# Designing a minibinder against a Bacillota ferritin family protein

An aspartate on the target hydrogen-bonds directly to the binder's backbone, beside a surface rich in phenylalanines. The target is a ferritin family protein from a Bacillota bacterium, and the binder has 63 residues.

Target: MGNILKFALQMELDGKNFYHKLALHVKDSSHKKALLSLANDEEKHYHQIKAMLETDLNKDLDTEQLVGLQNVFQEQVFVVDYEQLSIIEIYQLALRFEELSVLFYRELAANSMDKAVKTVFIQLSEEEEMHRLQIWQLIQLLNRPEEWYPYLDL

Starting binder: QYEYIFAAIIDALAEAILEAKENGEDTSEAIDEKFETLIEILDEVLSAIFEEDLDDDDDDDDD

All structures and binding changes here are computed, not measured. Each variant is compared with the incumbent, the best design so far. Substitutions are always in the binder, and the residues they contact are the target's.

## Ala14 to Asp

Q: Ala14, in the binder's first helix, rests against target Tyr82 and Leu93. How does aspartate fare?

A: The variant is predicted to bind far more weakly. The binder shifts, losing hydrogen bonds to target Asp14 and Tyr82. A charge is probably costly in this tight, largely nonpolar spot.

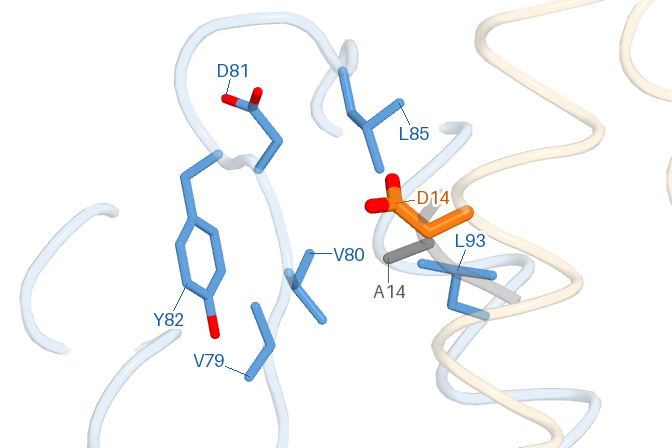
Ala14 to Asp (old side chain gray, new orange) near target Tyr82 and Leu93 (blue). Here and below, any dashes link polar atoms that lie close in one sampled model; only those that persist from model to model count as bonds in the text.

## Leu13 to Phe, Leu46 to Phe, Ile49 to Val

Q: First-helix Leu13 touches target Arg96. In the second helix, Leu46 meets Phe7, Phe104 and Glu107, and Ile49 meets Ile4. What happens?

A: Predicted binding is worse. Phe13 loses Arg96, Phe46 trades Phe7 for Leu108, and Val49 moves to Leu61. The rings may fit less well than leucines.

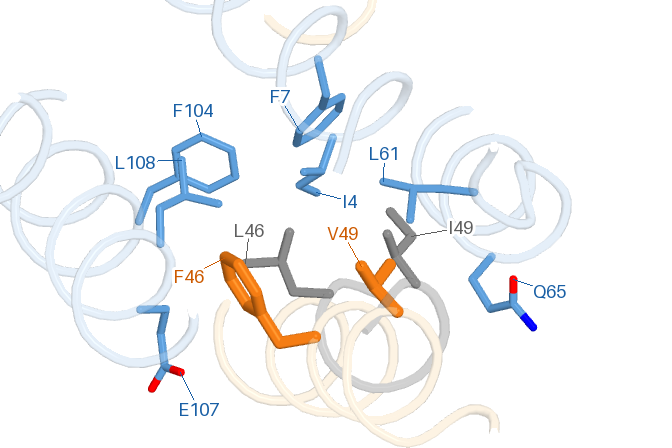
Leu46 to Phe and Ile49 to Val, with target Ile4, Phe7 and Phe104.

## Glu3 to Gln, Glu15 to Gln, Phe50 to Ala

Q: Glu3 makes a backbone hydrogen bond with target Gln10, Glu15 touches Phe78, and second-helix Phe50 covers Ile4, Leu108 and Asn111. What follows?

A: The calculation disfavors the variant. Gln3 bonds to Gln70 instead, Gln15 only grazes Phe78, and Ala50 keeps just Ile4. Losing the ring's coverage is a plausible cause.

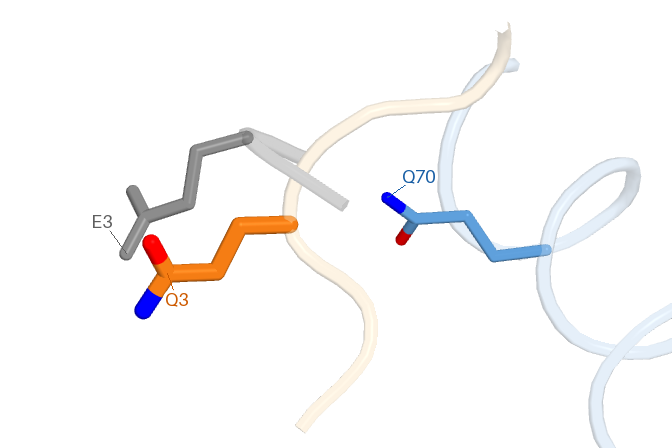
Glu3 to Gln near target Gln70, with the old binder overlaid on the new pose.

## Glu3 to Pro, Leu13 to Ser, Leu38 to Tyr

Q: Glu3 bonds to target Gln10, Leu13 touches Arg96, and second-helix Leu38 brushes Phe73. How does this combination compare?

A: It is inferior by the score. Tyr38 gains contact with Phe73 and Pro3 with Gln70, perhaps too little to offset losing the Gln10 bond and the Arg96 contact.

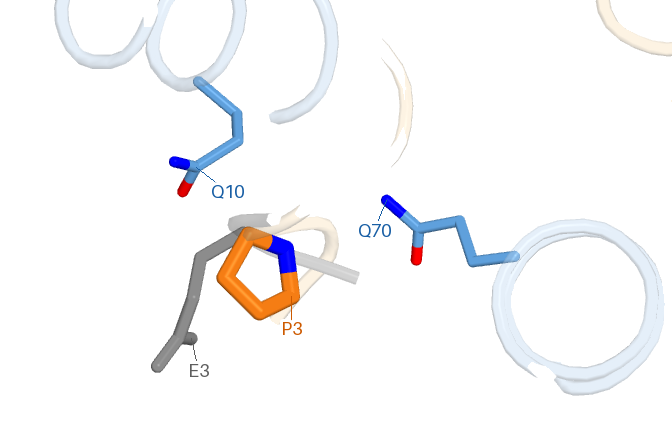
Glu3 to Pro, with target Gln10 and Gln70.

## Tyr2 to Arg, Lys21 to Leu, Phe35 to Leu

Q: Tyr2 skims target Gln70. First-helix Lys21 pairs with Glu89 and bonds to Gln84's backbone, while second-helix Phe35 covers Arg96, Glu99 and Leu100. What is predicted?

A: Binding is predicted to be much weaker. Arg2 stays peripheral, Leu35 loses Glu99, and Leu21 can form neither the salt bridge nor the hydrogen bond, which may matter most.

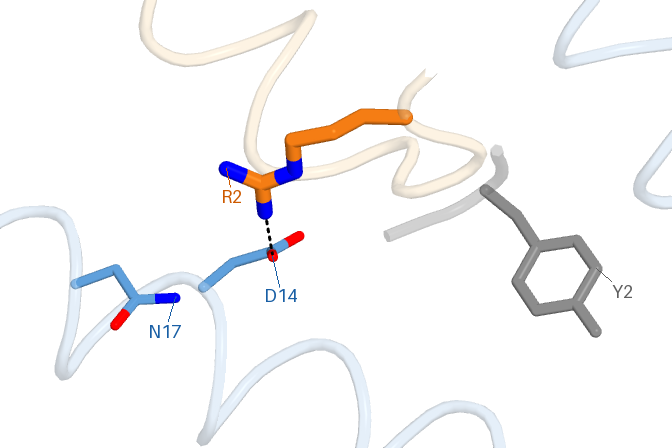
Tyr2 to Arg near target Asp14 and Asn17, with the old binder overlaid on the new pose.

## Tyr4 to Ala, Ile5 to Trp, Glu52 to Tyr

Q: Tyr4 grazes target Gln10 and Asp14, Ile5 meets Phe7 and Gln70, and second-helix Glu52 has no lasting partner. What results?

A: Predicted binding is about unchanged, so the incumbent stays. Trp5 adds Leu69 and Phe73, and Tyr52 reaches Gln65. The added contacts bring no net gain.

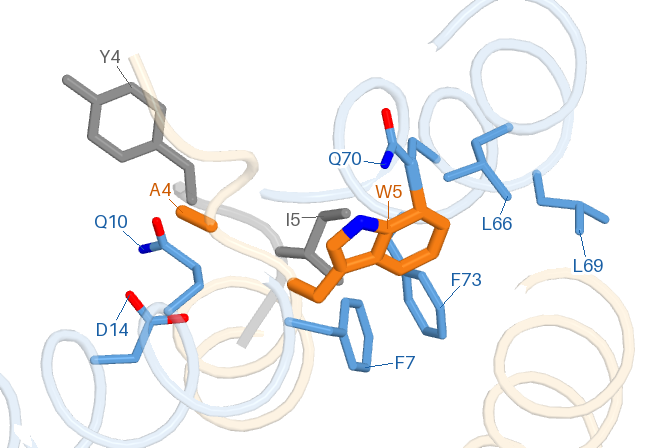
Ile5 to Trp and Tyr4 to Ala, with target Phe7, Gln70 and Phe73.

## Tyr2 to Phe, Ile10 to Met, Asp53 to Gln

Q: Tyr2 skims target Gln70, first-helix Ile10 sits against Phe18 and Phe97, and second-helix Asp53 brushes Met1. How do these substitutions fare?

A: The variant is predicted to bind more tightly and becomes the incumbent, carrying all three forward. Phe2 settles against Lys6, Phe7, Gln10 and Leu61, Met10 adds Leu93, and Gln53 remains marginal. Fuller nonpolar packing probably helps, though no substitution is isolated.

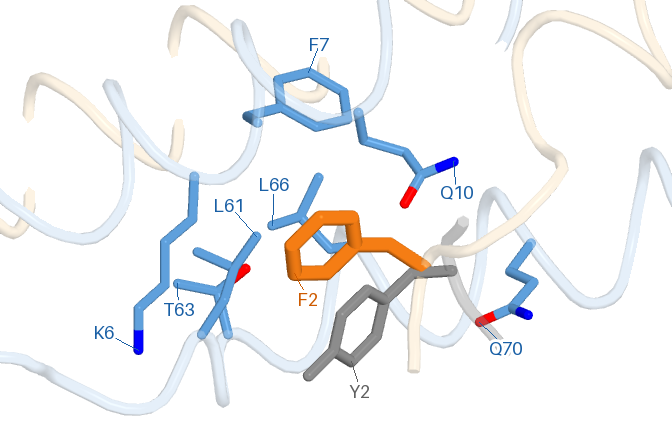
Tyr2 to Phe among target Lys6, Phe7, Gln10 and Leu61.

## Glu3 to Lys, Ile9 to Pro, Lys34 to Phe

Q: Glu3 now contacts target Gln10 and Gln70, Ile9 meets Phe73, and second-helix Lys34 grazes Gln76. What is the effect?

A: The change is computed to be unfavorable. Lys3 loses the backbone bond to Gln70, and Phe34 makes little contact. Pro9 retains Phe73 but may strain the first helix.

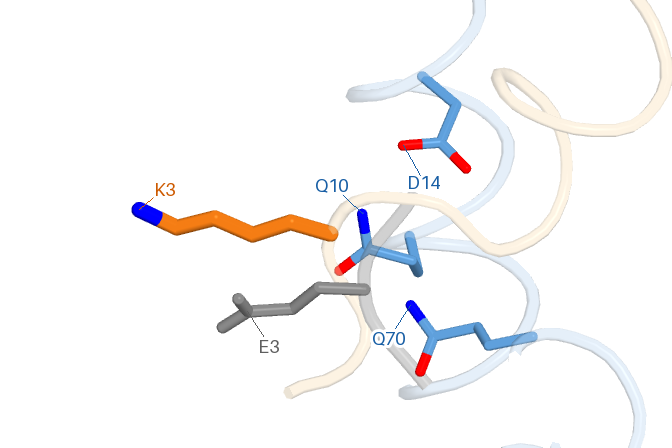
Glu3 to Lys, with target Gln10, Asp14 and Gln70.

## Gln1 to Arg, Glu3 to Gln, Ala14 to Arg

Q: Terminal Gln1 and Glu3 make backbone hydrogen bonds with target Gln70, and Ala14 touches Tyr82 and Leu93. What happens?

A: The variant is predicted to bind worse. Both bonds disappear, and Arg14 trades Leu93 for Val80. As with aspartate, position 14 may resist a larger, charged side chain.

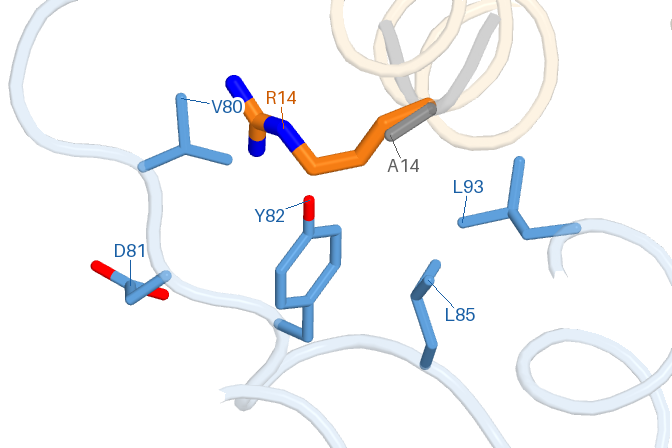
Ala14 to Arg, with target Val80, Tyr82 and Leu93.

## Ile5 to Phe

Q: In the incumbent, Ile5 lies against target Leu69 and Gln70. How does phenylalanine compare?

A: It is superior by the score and joins the incumbent. Phe5 contacts Phe7 and Phe73, while binder Val45 and Ile49 also reach Phe7. The ring probably completes an aromatic cluster. Tryptophan reached both rings without net gain, perhaps because of its bulk or the accompanying substitutions.

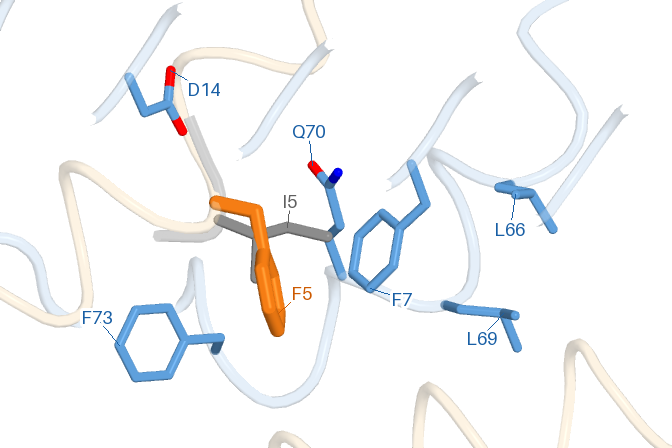
Ile5 to Phe, with target Phe7, Leu69, Gln70 and Phe73.

## Leu13 to Trp, Leu18 to Ile, Leu46 to Phe

Q: Leu13 touches target Leu93 and Arg96, Leu18 meets Gln84 and Leu85, and Leu46 meets Phe7, Phe104 and Glu107. What follows?

A: Weaker binding is predicted. Ile18 keeps its partners, but Phe46 again loses Phe7, and Leu93 loses binder positions 10, 13 and 14. The bulky rings may disturb close packing.

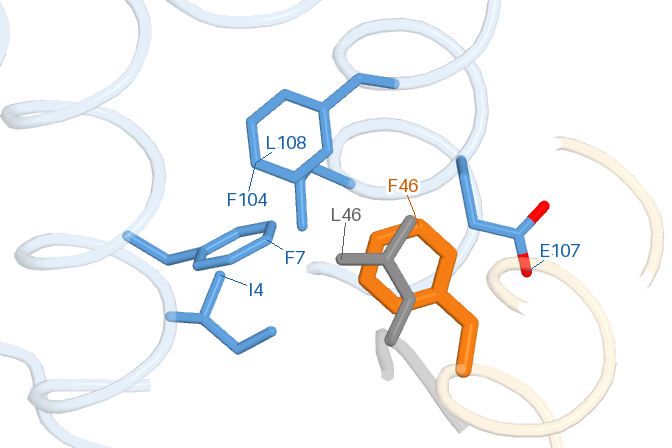
Leu46 to Phe, with target Phe7, Phe104 and Glu107.

## Ala8 to Arg

Q: First-helix Ala8 touches target Phe73. What does arginine do?

A: The calculation finds little difference, and alanine stays. Arg8 keeps Phe73 and bonds to Gln74's backbone, a gain possibly offset by restraining a flexible side chain.

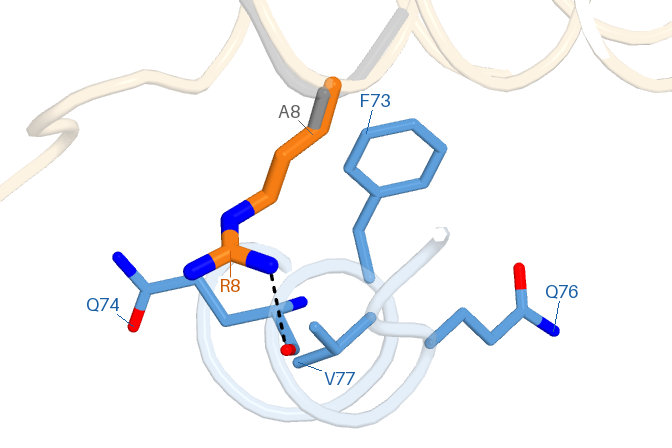
Ala8 to Arg, with target Phe73 and Gln74.

## Glu15 to Gln

Q: Glu15 lies against target Phe78. Does its charge matter?

A: Predicted binding holds level, and glutamate stays. Gln15 keeps the contact, suggesting that the charge is dispensable.

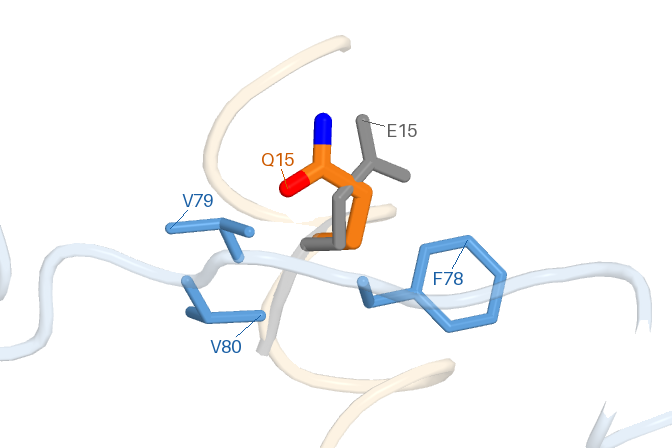
Glu15 to Gln beside target Phe78.

## Phe2 to Met, Glu3 to His, Leu38 to Pro

Q: Phe2 now meets target Gln10 and Leu66, Glu3 bonds to Gln10, and Leu38 touches Phe73. What results?

A: The calculation strongly disfavors this variant. None of the new residues holds a lasting contact, and proline may also distort the second helix.

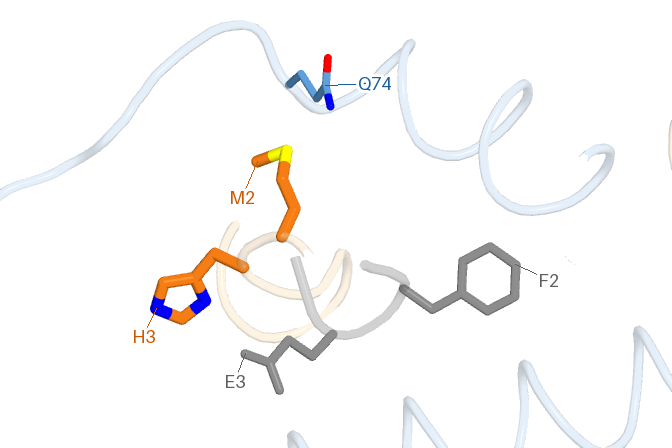
Phe2 to Met and Glu3 to His near target Gln74, with the old binder overlaid on the new pose.

## Tyr4 to Asn, Ala8 to Arg, Gln53 to Ser

Q: Tyr4 touches target Gln74, Ala8 touches Phe73, and Gln53 touches Met1. How does the variant compare?

A: It is roughly equal by the score and is not adopted. Arg8 retains Phe73, while Asn4 and Ser53 merely graze the target, so these edge contacts appear to contribute little.

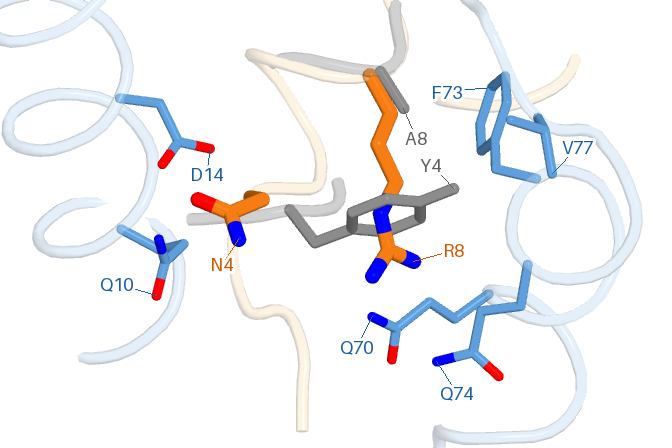
Ala8 to Arg and Tyr4 to Asn, with target Phe73 and Gln74.

## Ala7 to Ser

Q: Ala7's backbone hydrogen-bonds to target Asp14. What does serine change?

A: Predicted binding is about the same, and alanine stays. The bond persists, presumably because it needs no side-chain atoms.

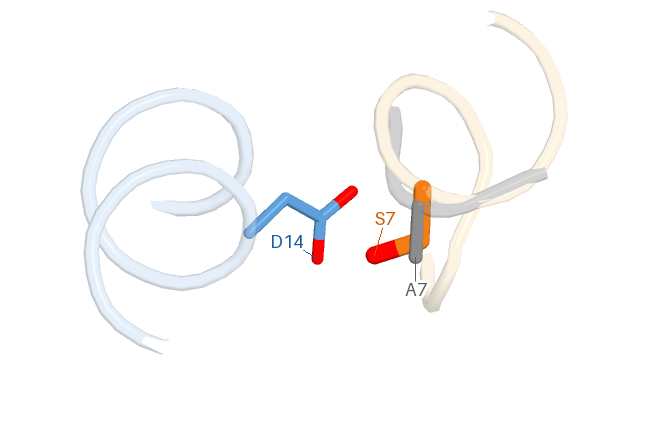
Ala7 to Ser beside target Asp14.

## Phe5 to His, Ile9 to Gln, Leu42 to Ser

Q: Phe5, Ile9 and second-helix Leu42 together cover target Phe7, Phe73 and Leu100. How do polar replacements fare?

A: They are computed to be unfavorable. The binder shifts, these contacts vanish, and Ser42 meets Phe104 instead. Polar groups probably suit this hydrophobic patch poorly.

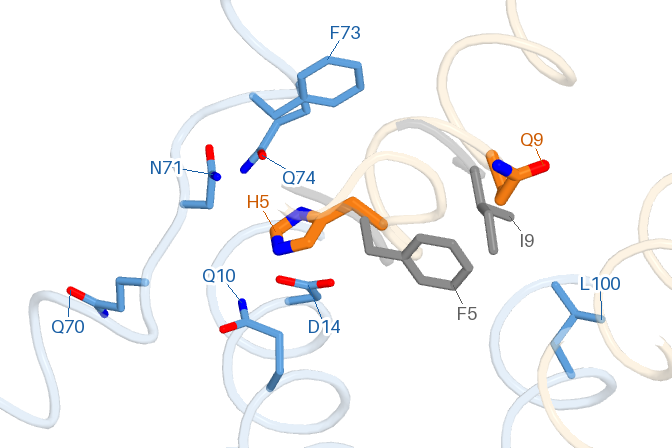
Phe5 to His and Ile9 to Gln, with target Phe73 and Leu100.

## Tyr4 to Glu, Asp32 to Asn, Val45 to Lys

Q: Tyr4 touches target Gln74. In the second helix, Asp32 forms a salt bridge with Arg96 and Val45 meets Phe7. What happens?

A: The variant is predicted to bind more weakly. Glu4 makes a backbone bond with Asp14, Asn32 keeps only a hydrogen bond to Arg96, and Lys45 moves to Leu69. Losing the charge pair and loosening the packing around Phe7 could both contribute.

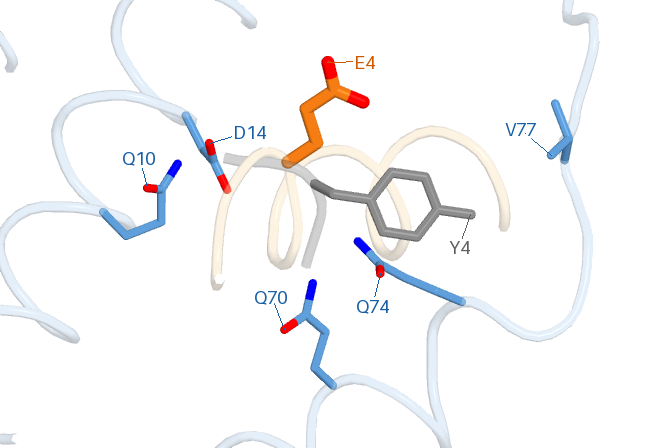
Tyr4 to Glu, with target Asp14 and Gln74.

## What this target wants

The best design carries Tyr2 to Phe, Ile5 to Phe, Ile10 to Met and Asp53 to Gln, and is predicted to bind better than the start.

Final binder: QFEYFFAAIMDALAEAILEAKENGEDTSEAIDEKFETLIEILDEVLSAIFEEQLDDDDDDDDD

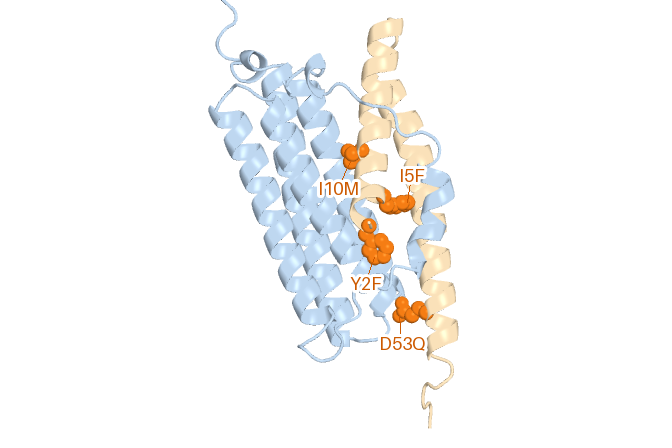
The final complex, with the target pale blue, the binder pale orange and substituted side chains as orange spheres.

The predictions favor hydrophobic coverage of target Phe7, Phe73 and Leu100 by binder Phe5, Phe6, Ile9 and Leu42, with Phe2 and Met10 extending the packing. They favor alanine at binder position 14, and backbone bonds from positions 6 and 7 to target Asp14.

Variants with several substitutions suggest keeping the binder's Glu3, Leu13, Leu46, Phe35 and Phe50, along with its salt bridges from Lys21 to target Glu89 and from Asp32 to target Arg96. Binder positions 4, 7, 8, 15 and 53 tolerate some change. The calculations disfavor charge at position 14, and designs with polar residues in the hydrophobic patch, prolines in the helices or aromatic rings at positions 13 and 46.